User: A lone tryptophan lies in one strand of my target, a CUB domain-containing protein from an Akkermansiaceae bacterium, and my starting nanobody is modelled against that face.

Target sequence: MKKLIIAPLVFISMALSAQAQDPVKAGDDAYSMGVYYSARGFNMLPAIDGVDGRGAKVEFLIPVTAGIDYVFLAGRDEYVQDLDIYIYDESGALLIKDRRSSARAGTRFRASYTGSVKVILHIAQANGLGAWSVIVGRRGGGASVEVAKPGDPIPAKPETPAAGN

Starting nanobody: EVQLVESGGGLVQPGGSLRLSCVGSGRFSYSMYTGWYRQAPGQEPEFLARINYFGDTNYADSVKGRFTISRDLAKSTVYLQMDYLKPEDTAVYYCNAKLIIRSKDAWGQGTQVTVSS

How do they meet?

Expert: Every structure and binding outcome here is a model's prediction, not a measurement. Numbering runs sequentially along each chain, without an antibody scheme. The tryptophan, W132, joins target V58 and F60 around binder I101 in CDR3. Binder I100 and R102 pair their backbones with target L61 and E59. In CDR2, Y53 and F54 cover a hydrophobic patch, and D56 forms a salt bridge with target R138. Each trial mutates the binder and is compared with the reference, the best design so far.

User: What do N52S and N58G do?

Expert: N52 in CDR2 rests on target P63, while framework N58 has no steady partner. The variant is about level by the score, so the reference stays. S52 only grazes P63, and G58 grazes target V147, suggesting that neither asparagine contributes much.

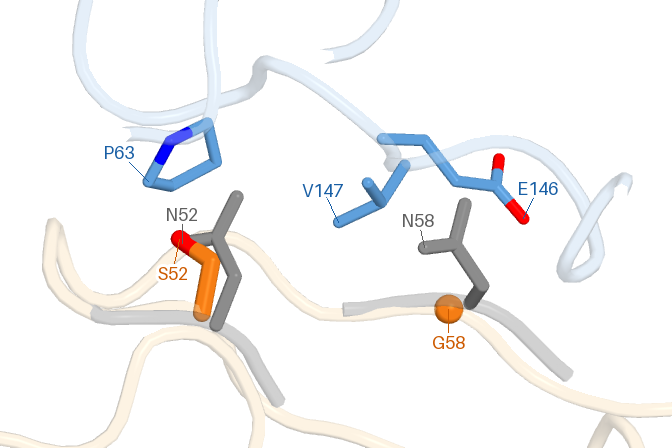
Mutations N52S and N58G, with old side chains in gray, new ones in orange, and target P63, E146 and V147 in blue. Throughout, dashed lines are the polar contacts of just the one model drawn; only those that persist from model to model count as bonds in the text.

User: And F54Y with I100T?

Expert: F54 sits among target L45, I62, P63, Y70, V136 and R138, and I100 touches target I48, L61 and I62. This pair is far inferior by the score and is discarded. No reliable pose emerges. Both mutations bring hydroxyls to largely nonpolar surfaces, which may be costly, but their effects cannot be separated.

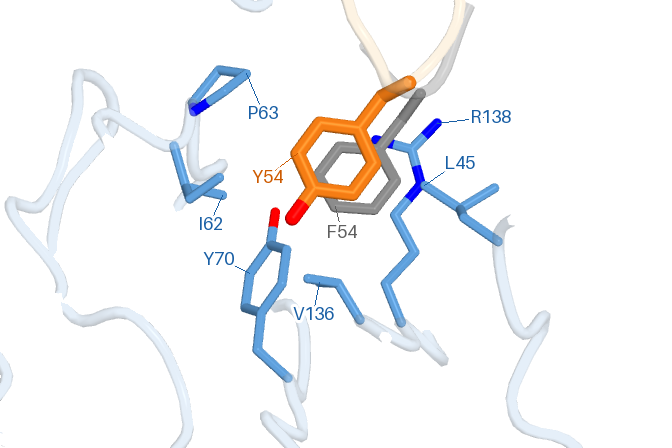
F54Y among target L45, I62, P63, Y70, V136 and R138.

User: What about Y30F?

Expert: Y30 in CDR1 lies against target I48 and hydrogen-bonds to the backbone of A47. By the score the mutant is superior, and it becomes the reference. F30 packs against both residues without that bond, while binder K98 loses contact with target L61. Perhaps the hydroxyl's bond does not repay the cost of removing its water.

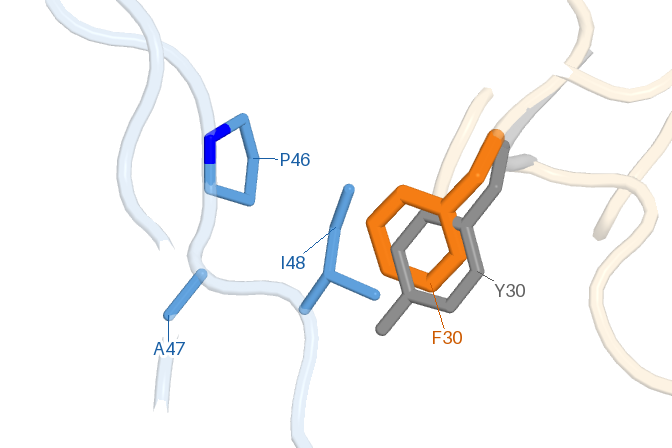
Y30F beside target P46, A47 and I48.

User: How do M32A and I101L fare?

Expert: M32 in CDR1 touches target L61 and P63, and I101 currently touches target V58 and F60. The result is superior by the score, so both mutations carry forward. A32 keeps the same partners, and L101 meets F60 and W132. Binder Y33 now reaches target L61, P63 and the G115 backbone, although binder Y53 and I100 lose target V136 and I62, respectively. Alanine may make room for Y33, or leucine may fit the aromatic patch better.

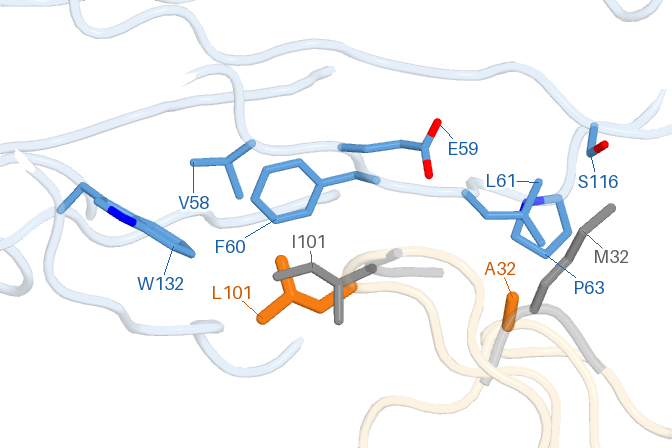
M32A and I101L with target V58, F60, L61, P63 and W132.

User: What happens with F30Y, N52Q and N58D?

Expert: F30 lies along target P46, A47 and I48, N52 touches target P63, and N58 now touches target V147. The combination is inferior by the score and is dropped. Y30 regains its bond to A47 but packs only against I48, while Q52 and D58 keep their partners. The tyrosine is a plausible cause, since it reverses an earlier gain, though the others may contribute.

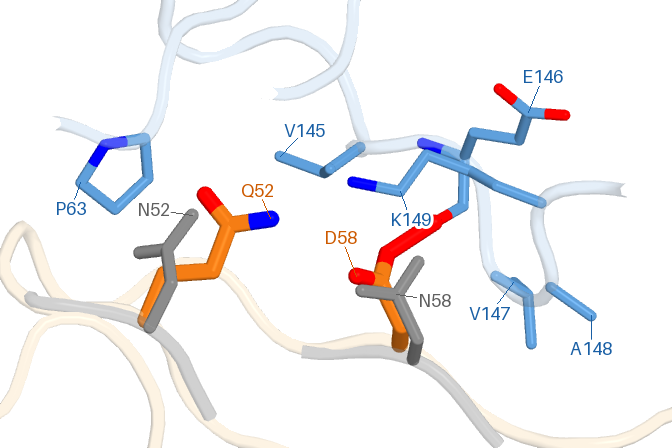
N52Q and N58D near target P63, V147 and K149.

User: And Y53F, L99F and L101F?

Expert: Y53 contacts target L45 and P63 and hydrogen-bonds to the P46 backbone. In CDR3, L99 skims target L61, and L101 sits on F60 and W132. This trial comes out inferior by the score, leaving the reference in place. F53 loses the hydrogen bond, F99 still only skims L61, and F101 trades both aromatic partners for target I48. CDR1 also loses contacts. The ring at 101 may fit poorly, but the trial does not isolate it.

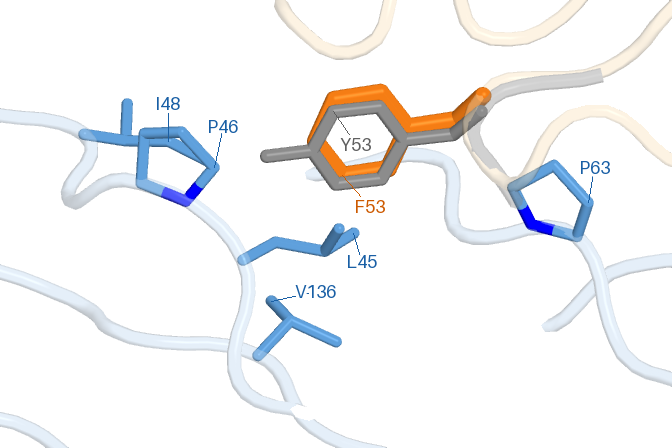
Y53F with target L45, P46, I48, P63 and V136.

User: What do R27K and I100P do?

Expert: R27 in CDR1 hydrogen-bonds to the backbone of target D49. I100 touches target I48 and F60 and pairs with the L61 backbone. By the score the variant is far inferior, and it is set aside without a dependable pose. Proline lacks an amide hydrogen and fits strands poorly, so it may break the pairing. The shorter lysine could also miss D49.

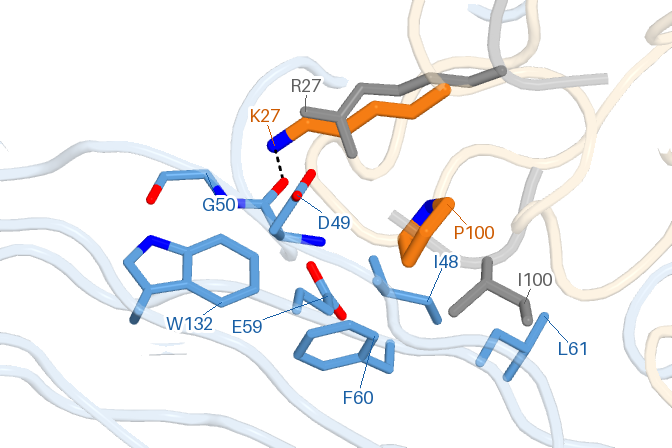
R27K and I100P with target I48, D49, F60 and L61.

User: How about N52L, N58E and I100V?

Expert: The asparagines touch target P63 and V147, respectively, and I100 lies on target I48 and F60. The trio is superior by the score and becomes the reference. L52 keeps P63, E58 has no steady partner, and V100 retains both packing and backbone pairing. The pose shifts, bringing binder Y53 onto target I62 and V136 and binder F54 onto target G137, while binder Y33 and Y53 lose their hydrogen bonds. Better nonpolar packing may explain the gain, though no single mutation can claim it.

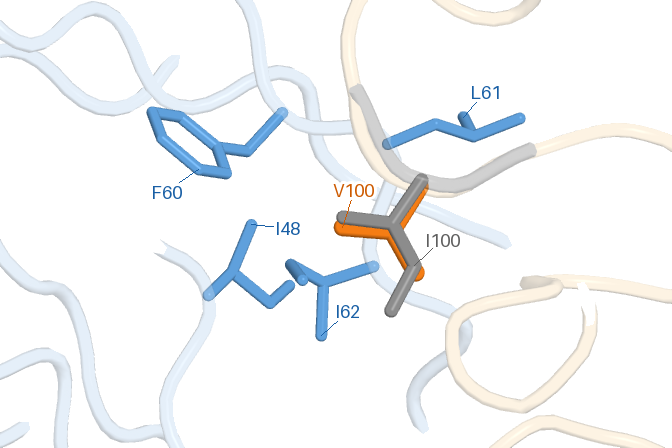
I100V against target I48, F60, L61 and I62.

User: What does Y33R do?

Expert: Y33 covers target L61 and P63. Its replacement is far inferior by the score, so tyrosine stays. R33 forms a salt bridge with target D152, the binder shifts, and binder R102 loses its backbone bond to target E59. The charge pair apparently cannot make up for the lost ring packing and strand pairing.

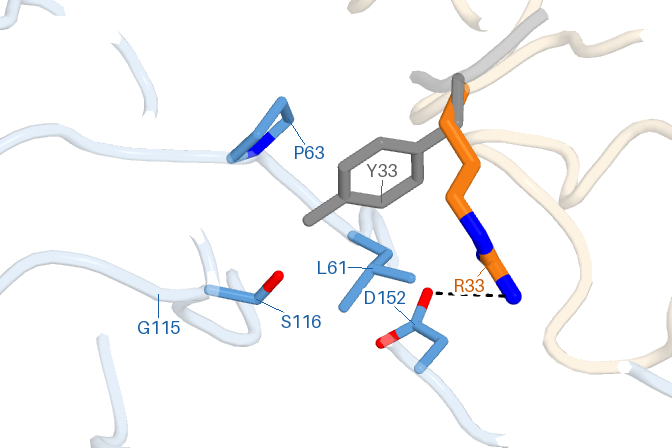
Y33R with target L61, P63, G115 and D152.

User: And F30L, Y33D and Y53N together?

Expert: On the target, F30 touches P46, A47 and I48, Y33 touches L61 and P63, and Y53 touches L45, I62, P63 and V136. The outcome is far inferior by the score, and none is kept. The binder cannot be placed with confidence. Removing these rings together probably strips away too much nonpolar surface.

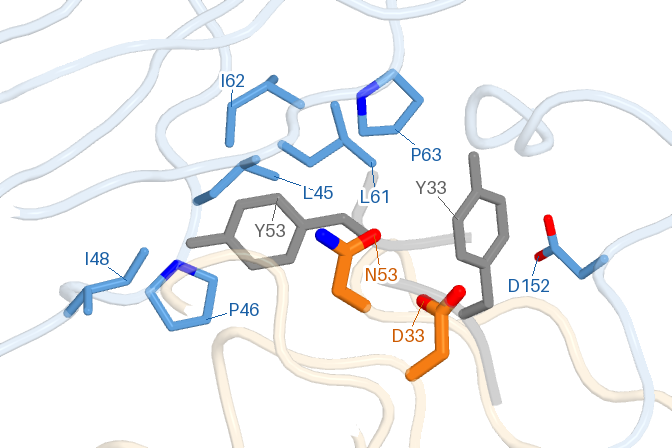
Y33D and Y53N near target L45, L61, I62 and P63.

User: What about F30D?

Expert: F30 rests along target P46, A47 and I48. The mutant is roughly tied by the score, and the reference keeps phenylalanine. D30 only brushes A47 and I48, but binder S29 and R50 gain target P46 and P150, and binder R27 moves its bond from D49 to A47. These adjustments may compensate, so a ring at 30 seems dispensable here.

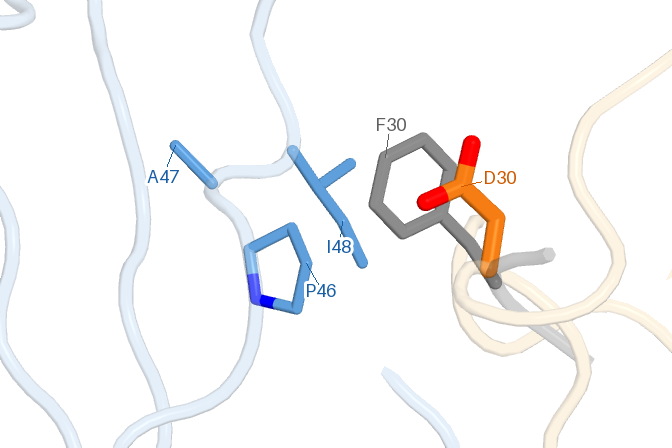
F30D beside target P46, A47 and I48.

User: How do F30L and F54Y fare?

Expert: F30 has those same partners, and F54 meets target L45, Y70, V136, G137 and R138. By the score this pair is far inferior and is rejected. In a shifted pose, L30 holds only I48, and binder R27 loses its bond to D49. Y54 keeps its partners and adds target I62, so its contacts do not explain the drop. Burying its hydroxyl may be costly, but leucine could share the blame.

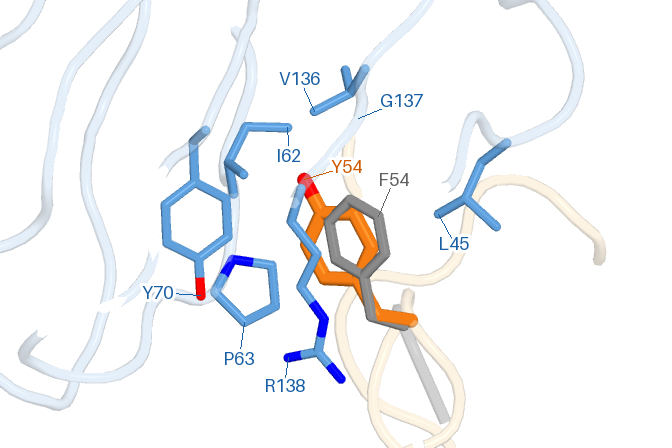
F54Y with target L45, I62, Y70, V136, G137 and R138.

User: And L101D?

Expert: L101 lies against target F60 and W132. The mutation proves far inferior by the score, so leucine remains. D101 touches target I48 and F60 but leaves W132. A carboxylate likely pays heavily for shedding water on this nonpolar surface.

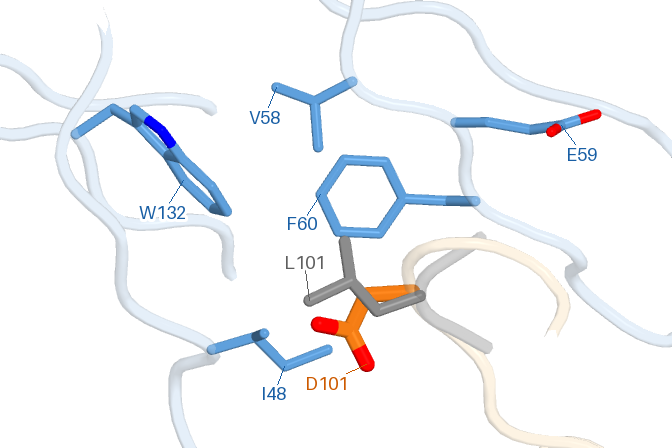
L101D near target I48, F60 and W132.

User: What happens with F54Y, G55Y and L99F?

Expert: F54 occupies the patch around target Y70, while G55 and L99 lightly touch target S144 and L61, respectively. The variant is far inferior by the score and is not retained. There is no trustworthy pose to inspect. The hydroxyl at 54 or added bulk at 55 may disturb CDR2, and an effect of F99 cannot be excluded.

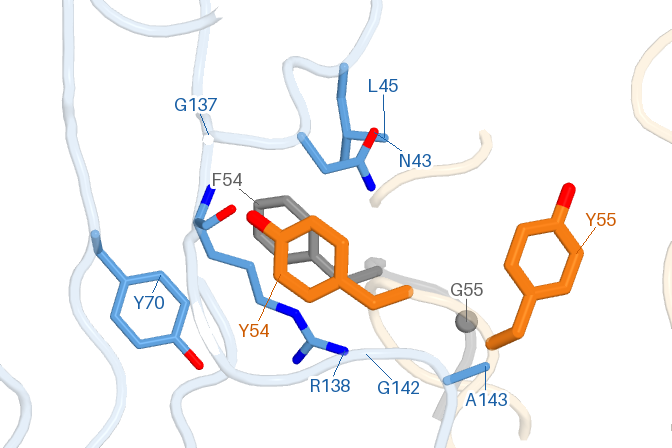
F54Y and G55Y, laid onto the reference pose, near target N43, L45, Y70 and R138.

User: What does G55D do?

Expert: G55 in CDR2 only grazes target S144. The mutant is far inferior by the score, and glycine stays. No reliable pose results, and that faint contact hardly explains the loss. Glycine may permit a backbone turn that positions binder F54 and D56.

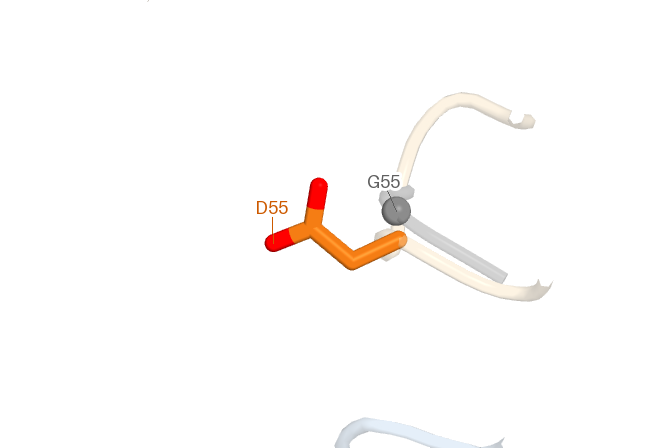
G55D laid onto the reference pose.

User: Which design is best overall?

Expert: The one carrying Y30F, M32A, N52L, N58E, I100V and I101L. It is far superior to the start by the score, and its interface is predicted with confidence.

Final sequence: EVQLVESGGGLVQPGGSLRLSCVGSGRFSFSAYTGWYRQAPGQEPEFLARILYFGDTEYADSVKGRFTISRDLAKSTVYLQMDYLKPEDTAVYYCNAKLVLRSKDAWGQGTQVTVSS

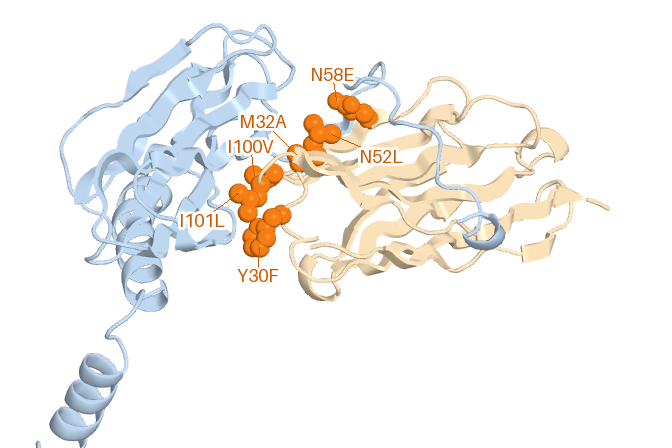
The final complex, with the target in pale blue, the binder in pale orange and the mutated side chains as orange spheres.

User: What does this target want from a binder?

Expert: The predictions favor nonpolar packing beside a paired strand. In CDR3, they favor aliphatic side chains, with V100 on target I48 and F60 and L101 on target F60 and W132, while the backbones of 100 and 102 bond to target L61 and E59. In CDR2, they favor aromatic Y53 and F54 over target L45 and V136, followed by glycine at 55. Binder A32, Y33 and L52 gather around target P63, although alanine and leucine there are supported only in combinations. Salt bridges from binder D56 and R102 to target R138 and D52 complete the modelled interface, but are untested by mutation.

Position 30 is more forgiving: phenylalanine is preferred to tyrosine, yet aspartate does about as well as phenylalanine. The clearest things to avoid are arginine at 33 and aspartate at 55 or 101. Tyrosine at 54 and threonine or proline at 100 also look unfavorable, though each appears only alongside other mutations.